# Design review: an antibody Fv against an ArsR family regulator

The target is an ArsR family transcriptional regulator from the TACK group.

Target sequence: MDLEDILSSSCRRKIIKYLAENGPTNIMQLILGIRGKYPQTNAELQILQKEDIILDQHTGRMRIIRLNKENPNTNLVLQALKLLNSGKNKNKLQK

Starting Fv, with each chain numbered sequentially: VH: EVQLLESGGGLVQPGGSLRLSCAASGFTISSYVMAWVRQAPGKGLEWVSLLYLNGSNAYYADSVKGRFTISRDNSKNTLFLQMNRLRVEDTAVYFCVRGSFESLFGLDLWGRGTLVTVSS VL: DIQMTQSPSTLSASVGDRVTMTCRASQTIYNFLAWYQQKPGKAPKLLIYQASSLQSGIPSRFSGSGSGTEFTLTISSLQPDDVATYYCQQNLDPYTFGLGTKVEIK

Computed backbone of the complex, before any changes:
Amino acid sequence: MDLEDILSSSCRRKIIKYLAENGPTNIMQLILGIRGKYPQTNAELQILQKEDIILDQHTGRMRIIRLNKENPNTNLVLQALKLLNSGKNKNKLQK
Amino acid sequence: EVQLLESGGGLVQPGGSLRLSCAASGFTISSYVMAWVRQAPGKGLEWVSLLYLNGSNAYYADSVKGRFTISRDNSKNTLFLQMNRLRVEDTAVYFCVRGSFESLFGLDLWGRGTLVTVSS
Amino acid sequence: DIQMTQSPSTLSASVGDRVTMTCRASQTIYNFLAWYQQKPGKAPKLLIYQASSLQSGIPSRFSGSGSGTEFTLTISSLQPDDVATYYCQQNLDPYTFGLGTKVEIK
């Protein structure tokens, strides 16, 4: 997928922003934090993992999700998402 | 206006404890990464601790791990650093700092700092 | 553990000069690097984030460049107000600061 496709899903944008803001996160905390549902969130996590944007780590009974900062594409996605949020913030400024 | 104000520094003996407070105004601290950075007199900057937005993800420098605890009280919009078993090496100005998504977690807001002196 | 090495430790220049200082990481940090300015008795101030992005409110004479392991902060025309110590900082794996470059006027 290209950058535009990765960022086209509201759920994927929420996942990426949440992980950027919260660091390594348990799957249940992530779902609660983005106000998501497990089936949808899990499907989006599989897409992000296939694109190497996140790491989905199972350690014993814990499932930890983190951004893959070792992949340069993750940095490009974060920069693009930051710019999208800046545009939204300017559009929300009113009297 | 947007600002951070630290308090609670002072003189303490080795082995003692101290609790730093950082009052935030103009923004909600639970919406940002919050951290403590310290600077020993005449020295450079050293990261101490980090608290992510969800408040349960806390991280510590190896030099303070097990002795310091970062926390926040969202109702008071205040960040804390509980410092136990203080050492002379912990003597520094302690800065409360904020990291935002807007700056991709560069530390974009700093308090004026509070001095902690650990001496016998 | 990611070490950040800054050079030079002290830099003297004249007003109007182009000033360049470097920061080297012990392993690739991609572009997860920030630059800070600190004047004596004051808190640091963010200048540059993500290696090259200028923080809001910072004069355009400041610029950052580099990626991977080698980074540069440039002041295109040094002003008296720029006398300070400059720190680089990686934010890939929590945080590590360099030891600083002190900039002085000749």

All structures and binding effects described here are computed predictions that only experiments could confirm.

## Heavy CDR3 and the target helices

The first mutant is heavy Leu104→Met, at a leucine that lies against target Leu78, Gln79 and Lys82. It is predicted to weaken binding, and the starting design remains the running best. The mutant cannot be placed reliably on the target, so its contacts offer no explanation.

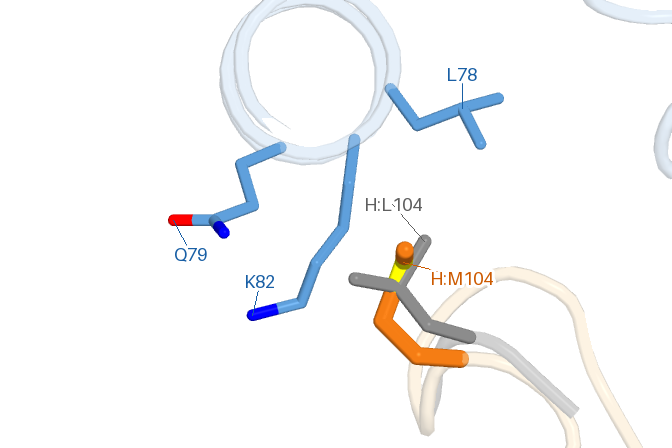
Heavy Leu104→Met beside target Leu78, Gln79 and Lys82, with the old side chain in gray, the new one in orange and the target's residues in blue. Throughout, dashed lines are the polar contacts of just the one model drawn; the text goes by what most predictions agree on, which may be fewer bonds.

Heavy Phe101→Gly removes a ring that sits among target Lys17, Ala20, Leu81 and Lys82. Binding is predicted to weaken greatly, and the phenylalanine stays. No dependable bound structure emerges. The ring probably bridges these helical segments by covering their nonpolar surfaces, which glycine cannot do, and glycine may also loosen the loop.

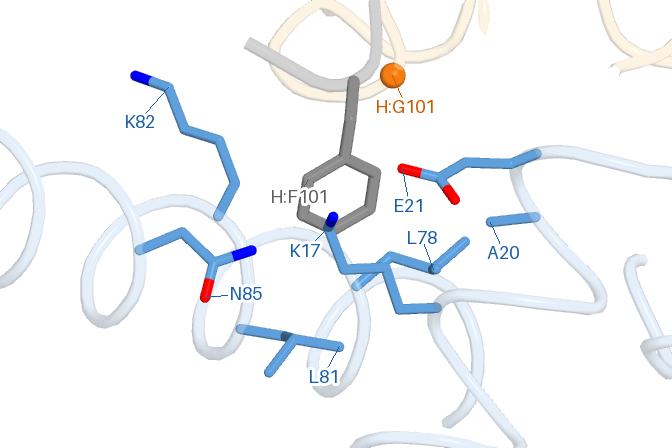
Heavy Phe101→Gly, overlaid on the earlier pose, near target Lys17, Ala20, Leu81 and Lys82.

## The light chain around target Lys69 and Asn75

In light Leu92→Lys, the original leucine rests against target Lys69. This mutation is predicted to strengthen binding and enters the running best. The lysine keeps that contact and adds a salt bridge to target Glu70, the likely source of the gain. Elsewhere, heavy Phe101 now reaches target Asn85, and light Phe32 reaches target Leu78.

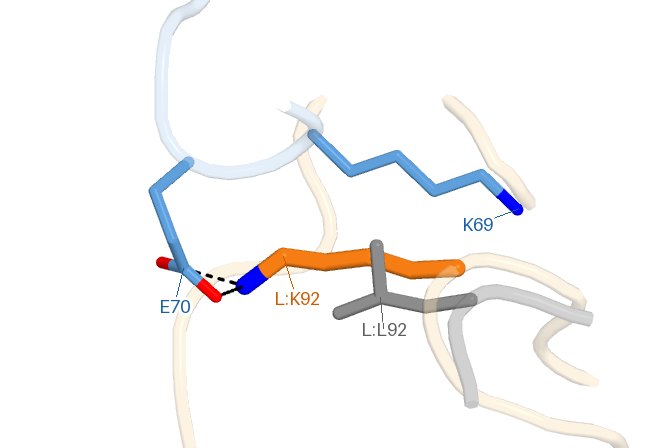
Light Leu92→Lys with target Lys69 and Glu70.

Light Phe32→Tyr adds a hydroxyl to a ring that touches target Asn75 and Leu78. The prediction is a large strengthening of binding, and the mutant becomes the running best. The tyrosine lies against target Lys69 and Asn75, while light Gln50 gains a hydrogen bond to that same asparagine. A ring with a polar tip may suit this partly polar surface, but no hydrogen bond from the tyrosine to the target appears, so the size of the gain is only partly explained.

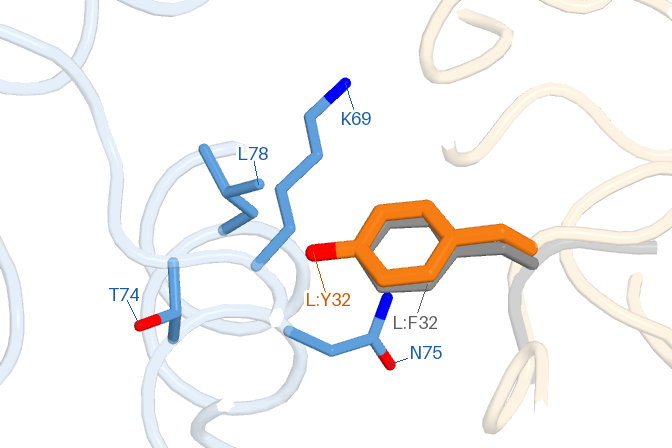
Light Phe32→Tyr among target Lys69, Thr74, Asn75 and Leu78.

## Aromatic contacts and their neighbors on both chains

The next mutant combines heavy Leu53→Met + heavy Phe101→Tyr + heavy Glu102→Asp + light Lys92→Asn. Beforehand, heavy Leu53 touches target Glu21, heavy Phe101 occupies its site between the helices, and heavy Glu102 grazes target Lys82. Light Lys92 has a backbone hydrogen bond with target Lys69 and its salt bridge to target Glu70. Together the mutations are predicted to weaken binding sharply, and none is kept. The complex is too uncertain to read. Asparagine cannot preserve the salt bridge, but the damage cannot be assigned to any one change.

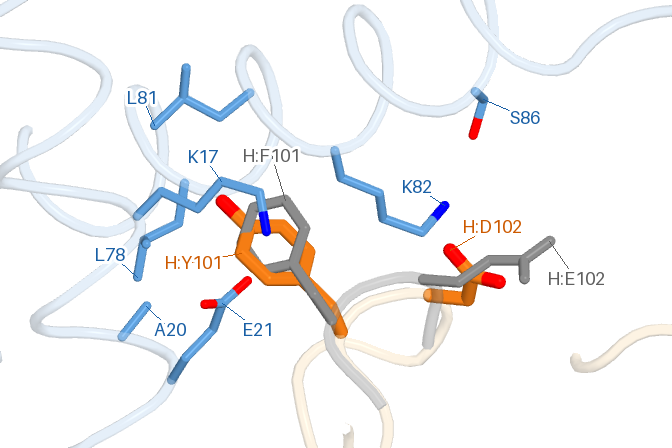
Heavy Phe101→Tyr + heavy Glu102→Asp near target Lys17, Ala20, Leu81, Lys82 and Ser86.

Light Tyr32→Gln replaces the ring lying on target Lys69 and Asn75 with a flexible amide. Predicted binding weakens, so the tyrosine is retained. Glutamine still touches target Asn75 but loses target Lys69, and a new hydrogen bond from light Asn31 to target Asn75 does not compensate. Polarity alone seems insufficient here without the ring's broad face.

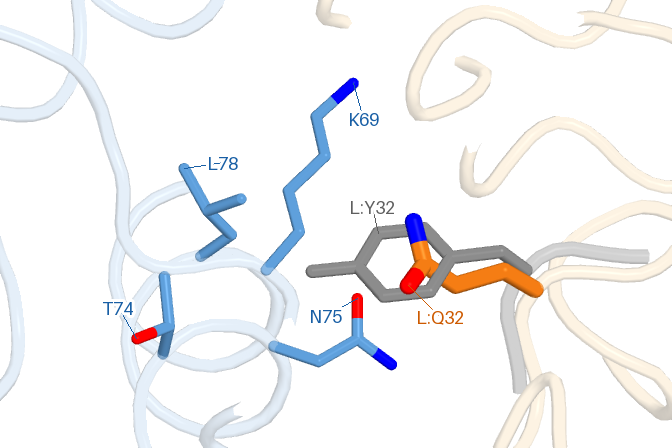
Light Tyr32→Gln with target Lys69, Thr74, Asn75 and Leu78.

Heavy Tyr52→Lys + heavy Asn54→His + heavy Leu104→Tyr + light Tyr30→Gln spans the interface. In the running best, heavy Tyr52 covers target Glu21, Asn22 and Gly23, heavy Asn54 bonds through its backbone to target Asn22, and heavy Leu104 meets target Leu78, Gln79 and Lys82. Light Tyr30 lies on target Glu70 and Pro72 and hydrogen-bonds to the glutamate's backbone. This set is predicted to weaken binding greatly and is dropped. Its placement on the target is unreliable. Losing both tyrosine rings is a plausible cause, though the individual effects cannot be separated.

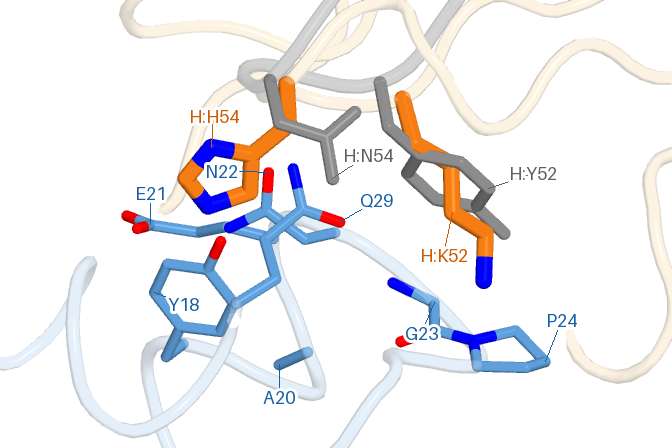
Heavy Tyr52→Lys + heavy Asn54→His, overlaid on the earlier pose, near target Glu21, Asn22, Gly23 and Pro24.

## Light CDR1 and the target segment from Lys69 to Gln79

Light Tyr30→Glu changes only the tyrosine that covers target Glu70 and Pro72 and bonds to the backbone there. A large weakening of binding is predicted, leaving the running best as it is. The mutant has no trustworthy bound arrangement. Glutamate gives up the ring and the hydroxyl donor, and its charge would probably be repelled by target Glu70.

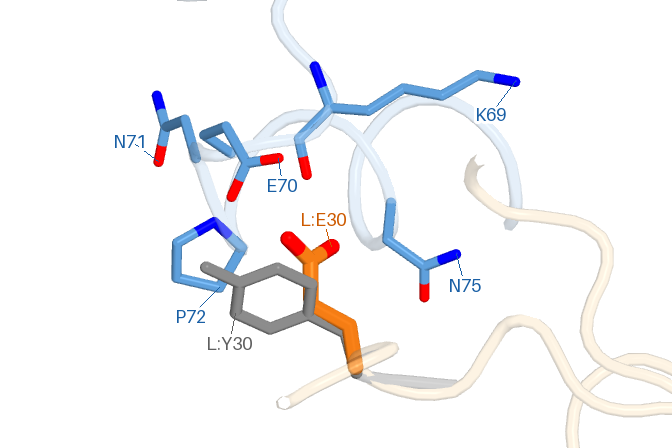
Light Tyr30→Glu, overlaid on the earlier pose, with target Lys69, Glu70, Asn71, Pro72 and Asn75.

Light Asn31→Ser shortens a residue that only brushes target Asn75 and Gln79. It is predicted to strengthen binding and is carried forward. The serine's backbone hydrogen-bonds to target Asn75, which light Tyr30 now also touches. Farther away, heavy Glu102 gains a salt bridge to target Lys82 and a hydrogen bond to target Ser86. The smaller side chain may let the Fv settle more closely along the helix.

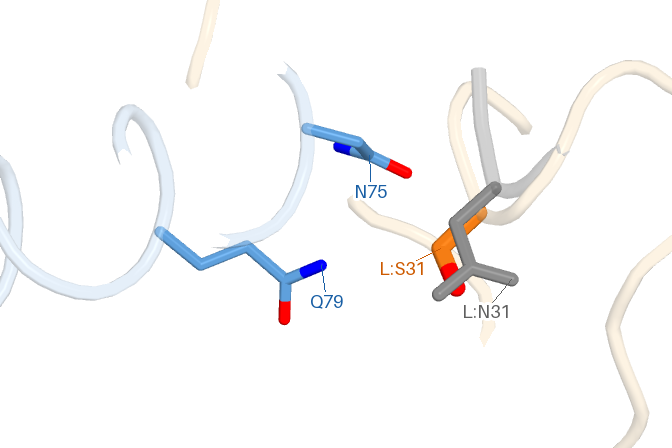
Light Asn31→Ser beside target Asn75 and Gln79.

Another mutant joins heavy Ser56→Asp + heavy Ser100→Thr + light Tyr32→Phe + light Lys92→Phe. Heavy Ser56 skims target Gln29, and heavy Ser100 has no persistent contact. Light Tyr32 now touches target Lys69, Asn75 and Leu78, while light Lys92 holds target Lys69 and Glu70. Binding is predicted to weaken substantially, and the set is discarded.

The new heavy residues engage the target no more than the old ones. Light Phe32 loses target Leu78, and light Phe92 touches target Lys69 and Glu70 without the backbone hydrogen bond or salt bridge. Also lost are a backbone bond between heavy Leu53 and target Glu21, the packing of heavy Asn54 against target Asn22, and that of heavy Phe101 against target Asn85. The light-chain mutations look the likelier causes, but this mutant isolates neither.

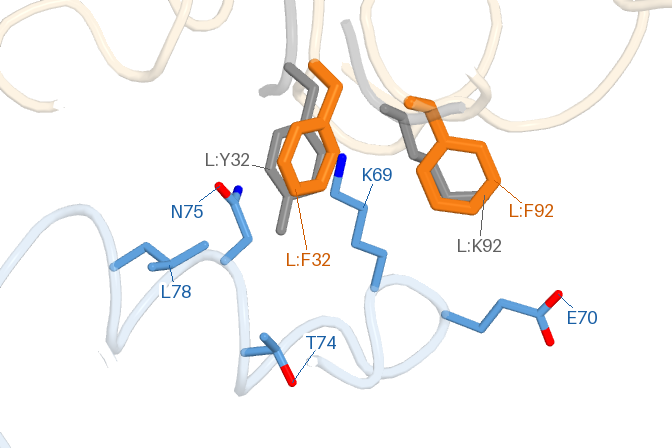
Light Tyr32→Phe + light Lys92→Phe with target Lys69, Glu70, Thr74, Asn75 and Leu78.

## The heavy chain around target Lys17 and Glu21

Heavy Phe101→Tyr, now on its own, alters the ring touching target Lys17, Ala20, Leu81, Lys82 and Asn85. The mutation is predicted to weaken binding and is not kept. Tyrosine contacts target Leu78 and hydrogen-bonds to its backbone, but leaves target Lys17 and Asn85. Heavy Glu102 loses its links to target Lys82 and Ser86, and light Tyr30 loses target Asn75. Accommodating the hydroxyl apparently shifts the ring at a cost greater than the new bond repays.

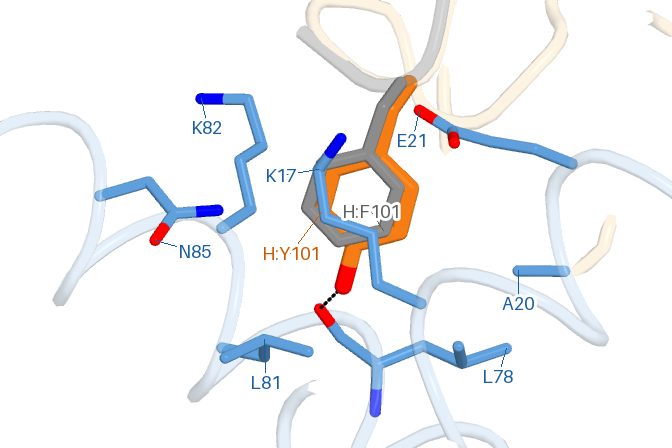
Heavy Phe101→Tyr among target Lys17, Ala20, Leu78, Leu81, Lys82 and Asn85.

Heavy Leu53→Arg replaces a leucine that touches target Glu21 and shares a backbone-to-backbone hydrogen bond with it. Predicted binding is essentially unchanged, so the running best keeps leucine. Arginine preserves both interactions and adds a salt bridge to target Glu21, but it also approaches the positive target Lys17. Attraction and repulsion may roughly cancel.

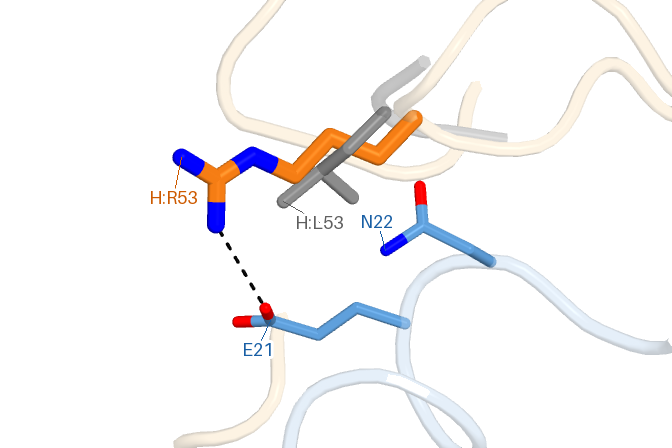
Heavy Leu53→Arg beside target Glu21 and Asn22.

The same mutation returns in heavy Leu53→Arg + heavy Gly55→Pro + heavy Tyr59→Ile + light Pro94→Phe. Heavy Leu53 engages target Glu21 as before, heavy Tyr59 has only a glancing contact with target Pro24, and the other two residues make no lasting contact. This combination is predicted to strengthen binding, and all four mutations join the running best.

The arginine again pairs with target Glu21 near target Lys17, while the other new residues have no steady hold on the target. Heavy Val33 now touches target Glu21, and the backbone of light Asn91 bonds to target Lys69. Since arginine alone is neutral, the gain presumably needs at least one of its companions, perhaps through a change in loop shape.

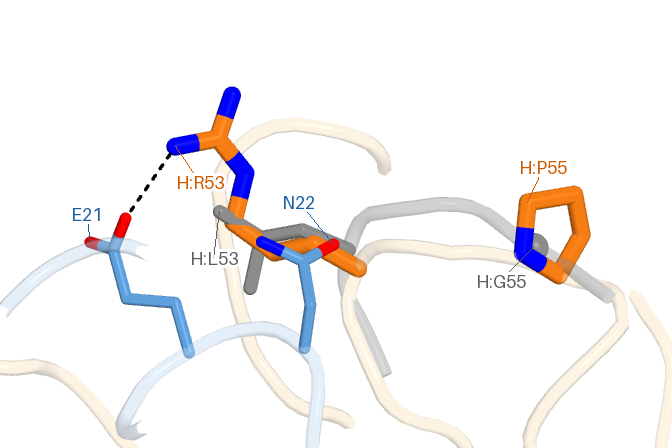
Heavy Leu53→Arg + heavy Gly55→Pro with target Glu21 and Asn22.

## Both chains around target Leu78

Heavy Leu104→Gln puts an amide in place of the leucine on target Leu78, Gln79 and Lys82. Binding is predicted to stay about the same, and the mutation is not adopted. Glutamine retains only target Lys82, and heavy Phe101 loses target Asn85. The leucine's wider contacts thus seem dispensable, which leaves the earlier methionine result unexplained.

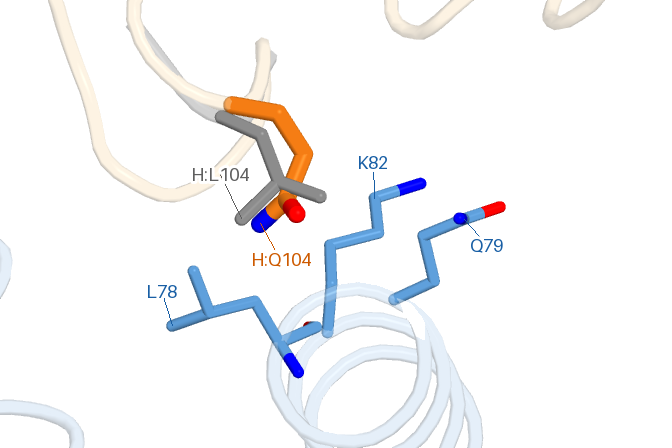
Heavy Leu104→Gln beside target Leu78, Gln79 and Lys82.

Light Tyr32→Phe removes just the hydroxyl from the ring on target Lys69, Asn75 and Leu78. This is predicted to weaken binding, so tyrosine stays. Phenylalanine touches the same residues, but light Ser31 loses its backbone bond to target Asn75, and light Gln50 no longer rests against target Gln79. The hydroxyl may therefore help by positioning its neighbors.

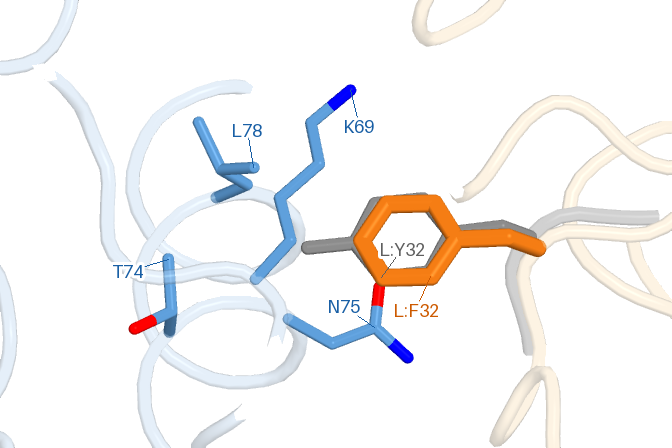
Light Tyr32→Phe among target Lys69, Thr74, Asn75 and Leu78.

## The whole interface

The best design overall carries heavy Leu53→Arg + heavy Gly55→Pro + heavy Tyr59→Ile + light Asn31→Ser + light Phe32→Tyr + light Leu92→Lys + light Pro94→Phe. It is predicted to bind far more strongly than the starting Fv, and its interface is modelled with confidence.

Final Fv: VH: EVQLLESGGGLVQPGGSLRLSCAASGFTISSYVMAWVRQAPGKGLEWVSLLYRNPSNAIYADSVKGRFTISRDNSKNTLFLQMNRLRVEDTAVYFCVRGSFESLFGLDLWGRGTLVTVSS VL: DIQMTQSPSTLSASVGDRVTMTCRASQTIYSYLAWYQQKPGKAPKLLIYQASSLQSGIPSRFSGSGSGTEFTLTISSLQPDDVATYYCQQNKDFYTFGLGTKVEIK

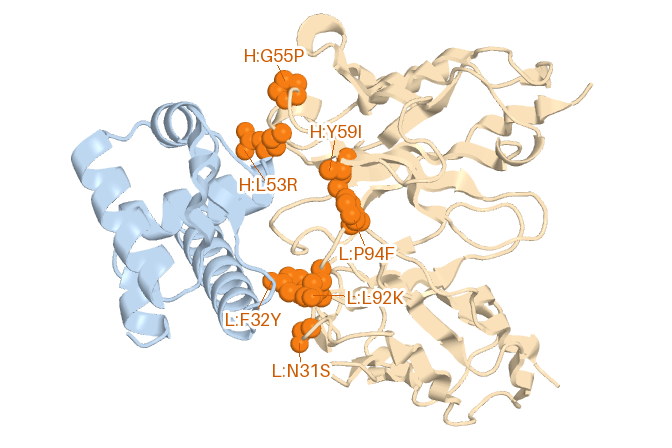
The final complex, with the target in pale blue, the Fv in pale orange and side chains that differ from the start as orange spheres.

On the light chain, the predictions favor tyrosine at 30 against target Glu70 and Pro72, a small serine at 31 beside target Asn75, tyrosine at 32 across target Lys69, Asn75 and Leu78, and a positive lysine at 92 to pair with target Glu70. Light Tyr49 and Gln50, never varied, add hydrogen bonds along the target helix.

On the heavy chain, they favor phenylalanine's nonpolar ring at 101, between target Ala20 and Leu81, with the unvaried Phe105 nearby. Heavy Tyr52, Asn54 and Asn57 hold the target stretch from Glu21 to Pro24, although none is tested alone. Heavy 53 accepts leucine or arginine, and heavy 104 leucine or glutamine. Heavy Arg53, Pro55 and Ile59 with light Phe94 are supported as an improvement only as a group.

The predictions argue against glycine or tyrosine at heavy 101, methionine at heavy 104, glutamate at light 30, and giving up either the ring or the hydroxyl at light 32. Each aromatic site has its own preference: the hydroxyl that is favored at light 32 is disfavored at heavy 101.